# Reshaping a nanobody against a RelE/ParE family toxin

An aspartate projects from a helix of the target, a type II toxin-antitoxin system RelE/ParE family toxin from Actinomycetes. In the starting design, two loops of a nanobody meet at this acidic side chain, while the rest of the site spreads over helices and a neighbouring strand. All structures here are computed, and whether binding rises or falls is a prediction that no measurement has confirmed.

Target sequence: MSDQSYRIEVSGSAMRALSRLPEKMADAVLRFLDGPLTENPMRVTKPLGAELDSMRSGYVGIAYRVLVRIDEDKRVVQVMRIAHRADAYRPF

Starting nanobody: EVQLAESGGGLVEPGGSLRLSCAASGRDVSRLTLGWGRQAPGKQRELVATILKNGFELYVDSVKGRFTISRDNAKNTVYLQMNSLKPEDTAVYYCNALNGGGSGGPGLSWGQGTQVTVSS

The two are predicted to dock like this:
Amino acid sequence: MSDQSYRIEVSGSAMRALSRLPEKMADAVLRFLDGPLTENPMRVTKPLGAELDSMRSGYVGIAYRVLVRIDEDKRVVQVMRIAHRADAYRPF
Amino acid sequence: EVQLAESGGGLVEPGGSLRLSCAASGRDVSRLTLGWGRQAPGKQRELVATILKNGFELYVDSVKGRFTISRDNAKNTVYLQMNSLKPEDTAVYYCNALNGGGSGGPGLSWGQGTQVTVSS
Repeated sequence: MSDQSYRIEVSGSAMRALSRLPEKMADAVLRFLDGPLTENPMRVTKPLGAELDSMRSGYVGIAYRVLVRIDEDKRVVQVMRIAHRADAYRPF
Repeated sequence: EVQLAESGGGLVEPGGSLRLSCAASGRDVSRLTLGWGRQAPGKQRELVATILKNGFELYVDSVKGRFTISRDNAKNTVYLQMNSLKPEDTAVYYCNALNGGGSGGPGLSWGQGTQVTVSS
């Protein structure tokens, strides 16, 4: 395990969404979580604004988004939402 | 290419325990992201638990605290320990692995499944 790796925590709602994705999309999301997101979450996500200004968005293919909070002190990435881009940015 | 074979399913009373095994061949489980999904009659298959390459474990809420995923690199095997089983856990359980994509693209590789029935 790299000294730079982040721990990934996935909310119940995000895990439910992941569990029901088409298999190819679930594969893509898991690859994102298992590699880029743990290695360098700031590099692979973009900050959000307005109601979501505490959050960042990762892109998985054209259609899906992974919304996260990053706790730099604890080195934890909290995955808060996994959703189609049409629905991903609605307020919590 | 990875081949997956599940075993350990069966009939168990509510509140009971069962351990599923998934023997892998063709690839080392130490280098894979692996998991379990389940499919109840008339429903879509859903992921239940995943163990990442770095060892972090992910679970759906309905099984958190009751199910534990683990791997044994020496036996090239992945396990799902299921405790406090409920009738709602009745399903065919499938082991899966992230498949390294070829020209046909990436996808989850799945085993043939093992039936778990939590009887009334």

Residues are numbered sequentially along each chain, not by an antibody scheme. Mutations are always in the nanobody, whose binding loops are CDR1, CDR2 and CDR3. Each mutant is built on, and compared with, the best design so far, called the template.

## 1. Phe56→Tyr and Asn99→Ser

Phe56 in CDR2 rests against target Arg7, and Asn99 in CDR3 makes a backbone hydrogen bond to target Arg31. The mutant is predicted to be indistinguishable from the template, which is kept. Tyr56 lies against target Ile8 and Glu9, while Ser99 only grazes Arg31. The gains and losses may cancel.

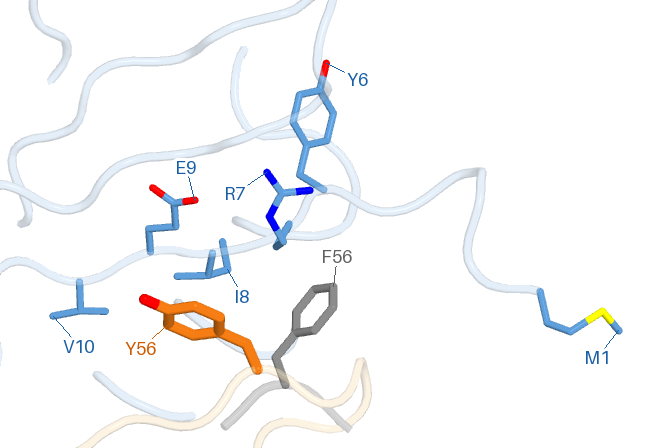
Phe56→Tyr near target Arg7, Ile8 and Glu9, with the old side chain gray, the new one orange and target residues blue. Dashes in these pictures mark polar contacts in a single prediction; the text counts only contacts that most of the models share.

## 2. Tyr59→Phe and Gly101→Pro

Tyr59 in CDR2 brushes target Met15, and Gly101 in CDR3 brushes target Arg31. With both mutations, the complex is predicted to form as readily as before, so the template stays. The new residues remain just as peripheral, which may explain why removing a hydroxyl and stiffening the backbone here matter little.

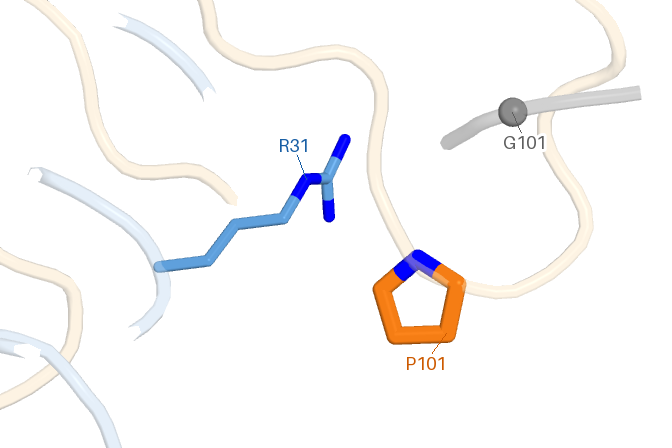
Gly101→Pro near target Arg31, with the old binder laid onto the new pose.

## 3. Gly100→Pro

Gly100 in CDR3 makes only glancing contact with target Arg31. Proline seems to enhance the predicted affinity, and this mutant becomes the template. Pro100 scarcely touches Arg31 either, although binder Phe56 now also meets target Tyr6. Proline restricts backbone rotation, so it may hold this glycine-rich loop in a shape suited to binding.

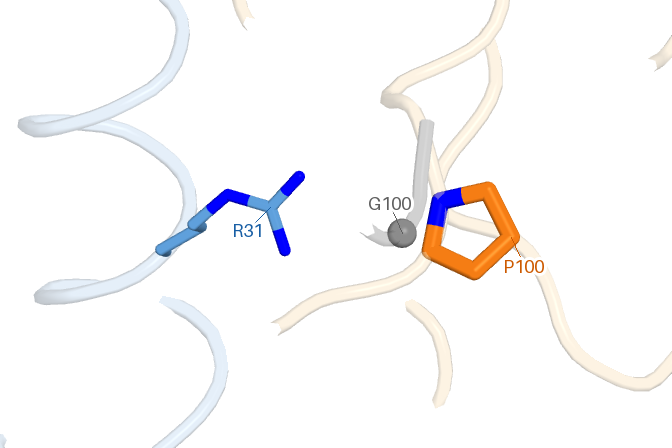
Gly100→Pro near target Arg31.

## 4. Thr33→Ile

Thr33 in CDR1 hydrogen-bonds to target Asp34, the aspartate where the loops meet. The predicted effect of isoleucine is weaker binding, and the mutation is dropped. Ile33 lies against target Leu30 and Asp34 but has no hydroxyl to offer the carboxylate. In this template, the added packing apparently does not repay the lost bond.

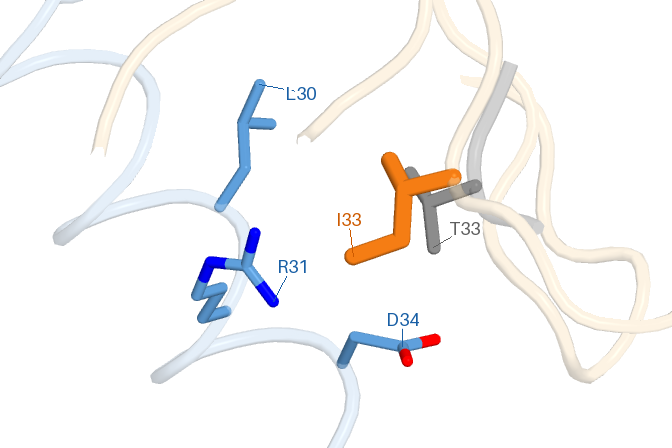
Thr33→Ile beside target Leu30, Arg31 and Asp34.

## 5. Thr33→Asn and Leu52→Tyr

Both old residues contact target Asp34, Thr33 through its hydrogen bond and Leu52, in CDR2, through packing. The mutant is predicted to bind far more loosely and is set aside. Its position on the target is too uncertain to assign contacts. A bulky tyrosine could crowd the site, but the two mutations cannot be separated.

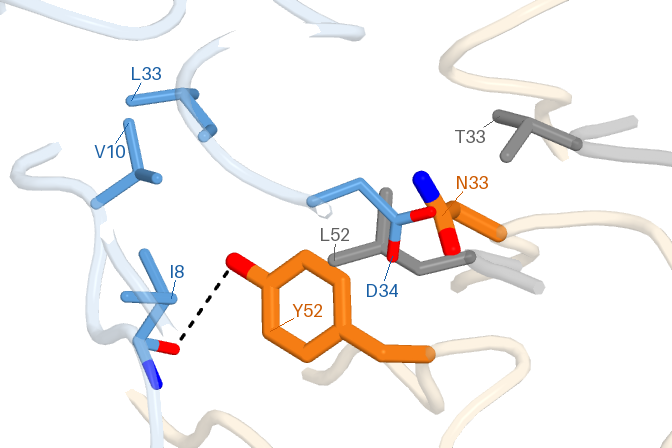
Leu52→Tyr and Thr33→Asn near target Ile8, Val10, Leu33 and Asp34.

## 6. Leu52→Ile

Here Leu52, lying against target Asp34, changes alone to its isomer. The complex is predicted to form far less readily, and leucine stays. No reliable binding arrangement emerges. Isoleucine is similarly hydrophobic but branches closer to the backbone, which suggests that this position is sensitive to shape.

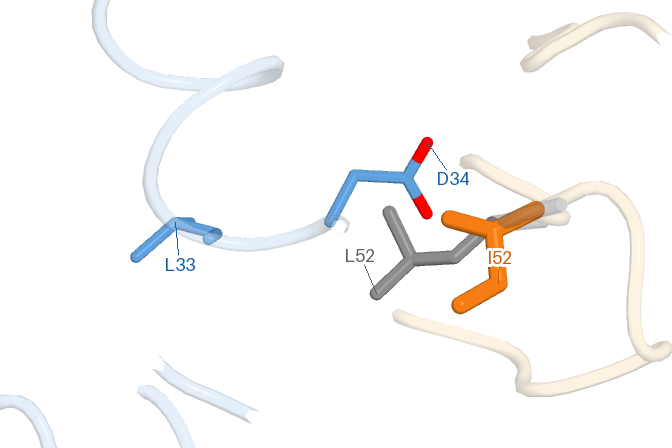
Leu52→Ile near target Leu33 and Asp34, with the mutant laid onto the earlier pose.

## 7. Lys53→Gly, Leu98→Gly and Gly107→Arg

Lys53 in CDR2 lies against target Asp34 and makes a backbone hydrogen bond to it. In CDR3, Leu98 covers target Asp27, Leu30 and Arg31, and Gly107 makes a backbone hydrogen bond to Asp27. Together the mutations seem to diminish predicted affinity sharply, and none is kept. The model finds no dependable placement. Removing two packing side chains is a plausible cause, though the added arginine could also interfere.

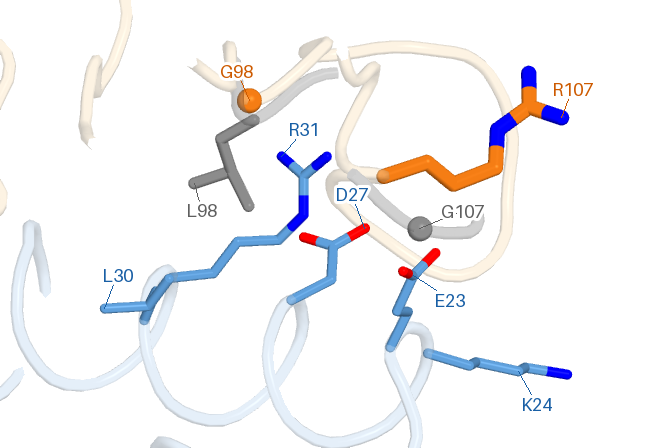
Leu98→Gly and Gly107→Arg near target Asp27, Leu30 and Arg31, with the mutant laid onto the earlier pose.

## 8. Lys53→Arg and Phe56→Asp

Lys53 contacts target Asp34, while Phe56 rests on target Tyr6 and Arg7. The predicted effect is much stronger binding, and the mutant becomes the template.

Arg53 keeps the earlier contacts and adds a salt bridge to Asp34 and a hydrogen bond to its backbone. Asp56 lies against Arg7 and hydrogen-bonds to the backbone of target Ile8, which binder Leu52 now also touches. Arginine's broad, charged tip suits a carboxylate, and a short polar side chain suits the edge of a strand. Either mutation, or both, could account for the gain.

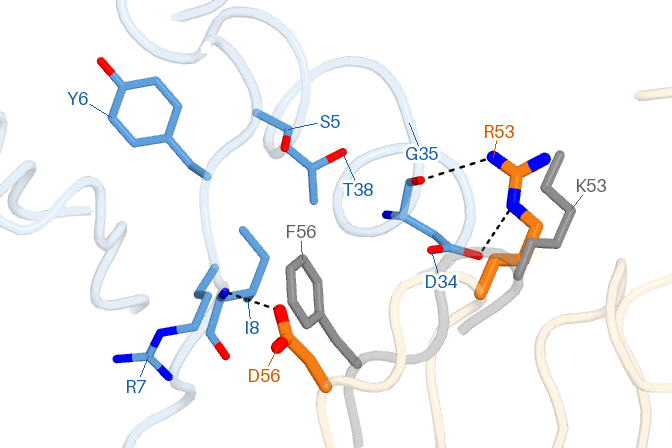
Phe56→Asp and Lys53→Arg beside target Arg7, Ile8 and Asp34.

## 9. Leu52→Asp, Asn54→Pro and Leu58→Phe

In CDR2, Leu52 sits against target Ile8 and Asp34, Asn54 skims target Tyr6, Asp34 and Thr38, and Leu58 covers target Val10 and Met15. The mutant is predicted to bind far more loosely, so the template stands. Its contacts cannot be assigned with confidence. Aspartate at 52 would put like charges side by side, but the proline or the larger ring may also disturb the fit.

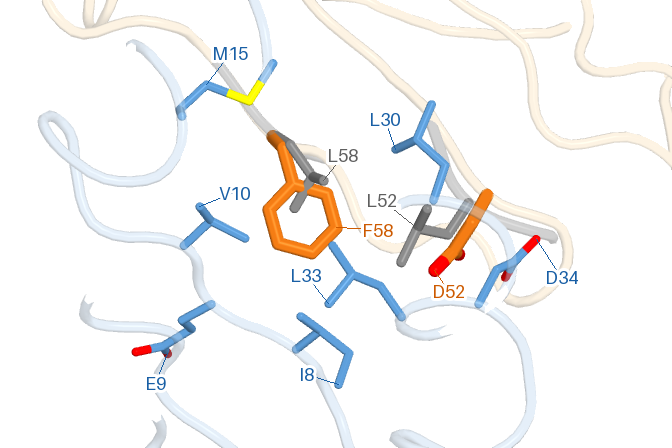
Leu58→Phe and Leu52→Asp near target Ile8, Val10, Met15 and Asp34, with the mutant laid onto the earlier pose.

## 10. Leu52→Asn

Leu52, touching target Ile8 and Asp34, gives way to a polar residue of similar size and branching. The complex is predicted to form far less readily, and the mutation is discarded. Again the binding arrangement is uncertain. Taken with the isoleucine result, this suggests that the position needs both leucine's shape and its nonpolar surface.

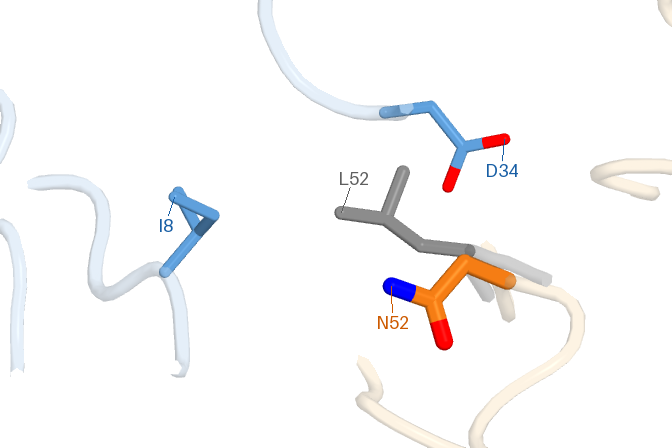
Leu52→Asn beside target Ile8 and Asp34.

## 11. Leu98→Ile

Leu98 lies across target Asp27, Leu30 and Arg31. Isoleucine seems to leave the predicted affinity intact, and the template is unchanged. Ile98 touches the same residues, so this stretch of helix appears to accept either branching pattern.

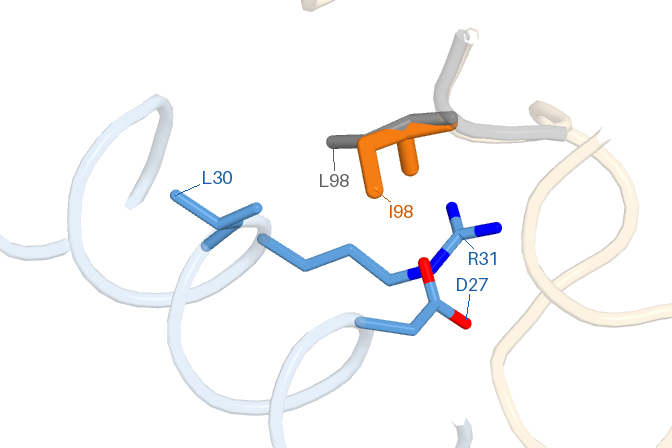
Leu98→Ile against target Asp27, Leu30 and Arg31.

## 12. Pro100→Gly

This mutation restores the original glycine where Pro100 grazes target Arg31. The predicted effect is weaker binding, so proline stays. Gly100 has no consistent contact with the target, and binder Asn99 exchanges its backbone hydrogen bond to Arg31 for one through its side chain. This fits the idea that proline helps by setting the loop's shape.

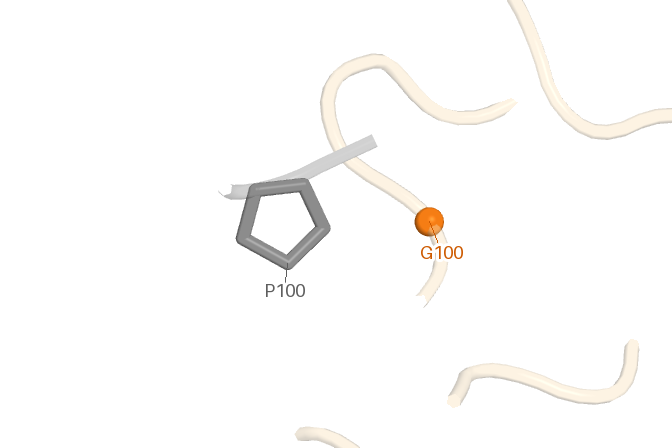
Pro100→Gly with the old binder laid onto the new pose and no target residue close enough to draw.

## 13. Leu108→Ile

Leu108 in CDR3 lightly touches target Glu23 and Leu30. The mutant is predicted to bind more tightly and becomes the template. Ile108 settles against target Glu23 and Asp27. Elsewhere in the binder, Thr33 gains packing with target Asp34, and Leu98 loses its contact with Asp27. The altered branching may seat the loop more snugly on the helix.

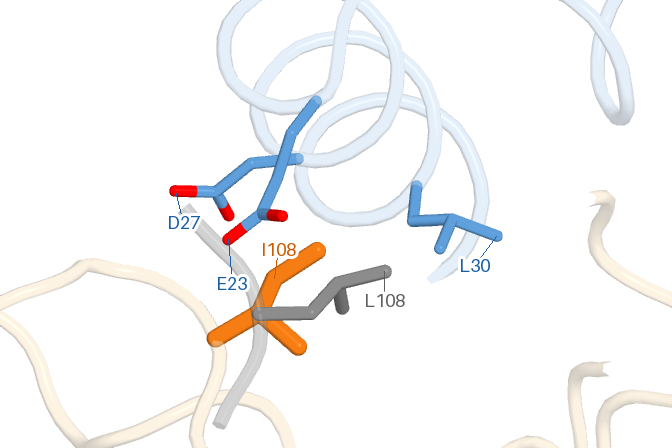
Leu108→Ile beside target Glu23, Asp27 and Leu30.

## 14. Thr33→Ile, Glu57→Thr and Leu98→Ile

Thr33 touches and hydrogen-bonds to target Asp34, Glu57 in CDR2 has no consistent target contact, and Leu98 covers target Leu30 and Arg31. The complex is predicted to form more readily, and all three mutations enter the template.

Both isoleucines keep their predecessors' packing, and Thr57 stays clear of the target. The hydrogen bond from position 33 disappears, as do binder Arg53's bond to the Asp34 backbone and binder Asp61's salt bridge with target Arg16. These contacts do not explain the gain. On earlier templates, Ile33 alone is predicted to be unfavorable and Ile98 alone neutral, so Thr57, the combination or the changed surroundings may be responsible.

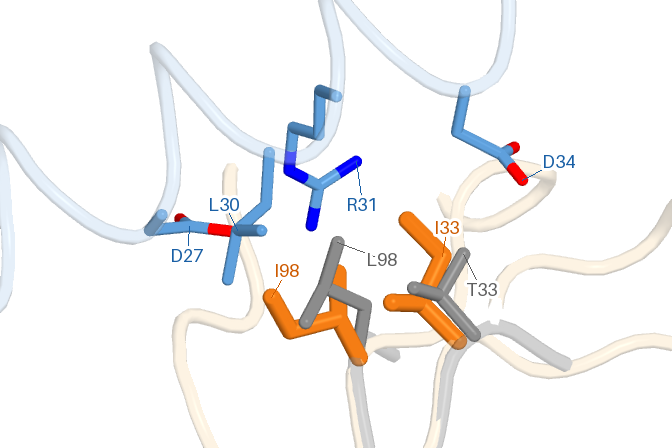
Leu98→Ile and Thr33→Ile near target Asp27, Leu30, Arg31 and Asp34.

## 15. Asn54→Arg

Asn54 now makes a backbone hydrogen bond to target Arg7. Arginine seems to leave the predicted affinity intact, and the template is retained. Arg54 reaches toward the target's N-terminus, hydrogen-bonding to Ser5, which it also lies against, and to the backbone of Ser2. Binder Asp56, however, loses a salt bridge it has formed with Arg7, perhaps offsetting these gains.

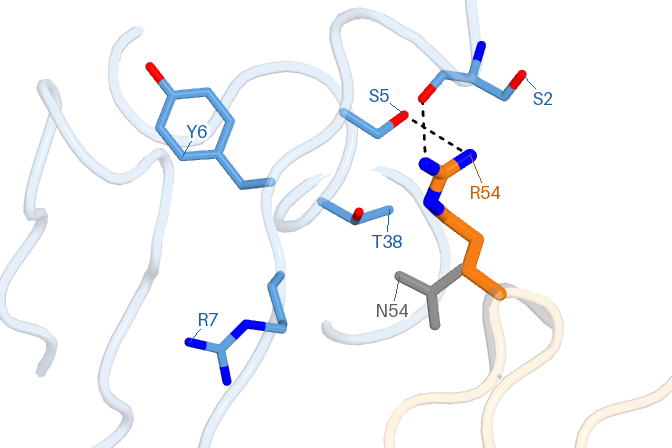
Asn54→Arg near target Ser2, Ser5 and Arg7.

## 16. Asp28→Thr, Asp56→Asn and Gly105→Arg

Asp28 in CDR1 and Gly105 in CDR3 make no lasting target contacts. Asp56 lies against target Arg7 and Ile8, forming a salt bridge with the first and a hydrogen bond to the backbone of the second. Predicted binding is neither stronger nor weaker, and the template stays.

Thr28 remains out of contact, Arg105 grazes target Arg31, and binder Leu52 loses touch with Ile8. Asn56 keeps the packing and hydrogen bond without the salt bridge, suggesting that charge is dispensable here unless the other mutations compensate.

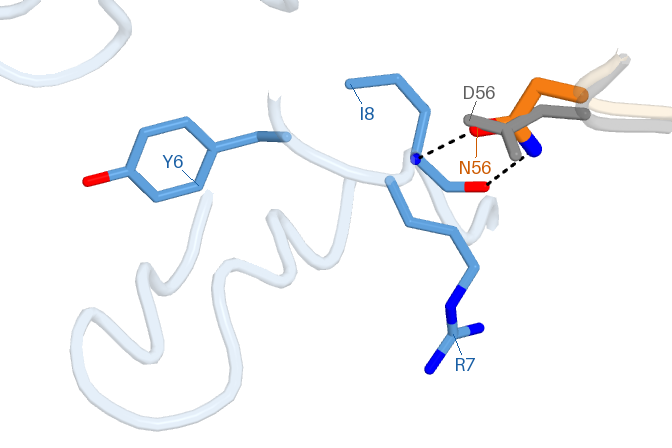
Asp56→Asn beside target Tyr6, Arg7 and Ile8.

## What the target asks of a binder

The best design is mutant 14, which carries Thr33→Ile, Lys53→Arg, Phe56→Asp, Glu57→Thr, Leu98→Ile, Gly100→Pro and Leu108→Ile. It is predicted to bind far better than the starting nanobody, and its interface is modelled with confidence.

Final nanobody: EVQLAESGGGLVEPGGSLRLSCAASGRDVSRLILGWGRQAPGKQRELVATILRNGDTLYVDSVKGRFTISRDNAKNTVYLQMNSLKPEDTAVYYCNAINPGGSGGPGISWGQGTQVTVSS

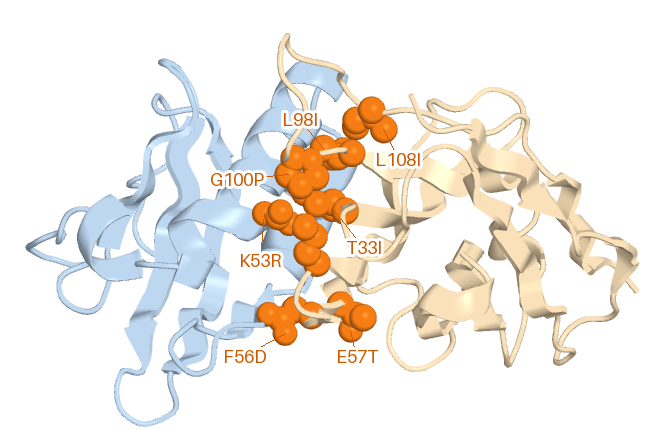
The final complex, with the target pale blue, the binder pale orange and side chains that differ from the start shown as orange spheres.

The predictions favor a CDR2 fitted closely around target Asp34 and the neighbouring strand. Binder position 52 needs leucine, which lies against target Ile8, Leu33 and Asp34. Arginine at 53, pairing with Asp34, is favored together with aspartate at 56, which bonds to the target Ile8 backbone. Asparagine appears able to make that bond too.

Along the helix, the predictions favor leucine or isoleucine at binder position 98 against target Leu30 and Arg31, isoleucine at 108 against target Asp27, and proline at 100, probably to steady CDR3. The choice between threonine and isoleucine at 33 appears to depend on context.

Other contacts persist from the start, though none is tested alone. Binder Arg45 and Trp110 engage target Glu23, binder Leu47 meets target Ser19, and binder Leu58 and Val60 cover target Met15.

Above all, the predictions argue against replacing Leu52, even with its isomer. They also disfavor glycine at 100 and, less certainly, stripping the side chains from positions 53 and 98.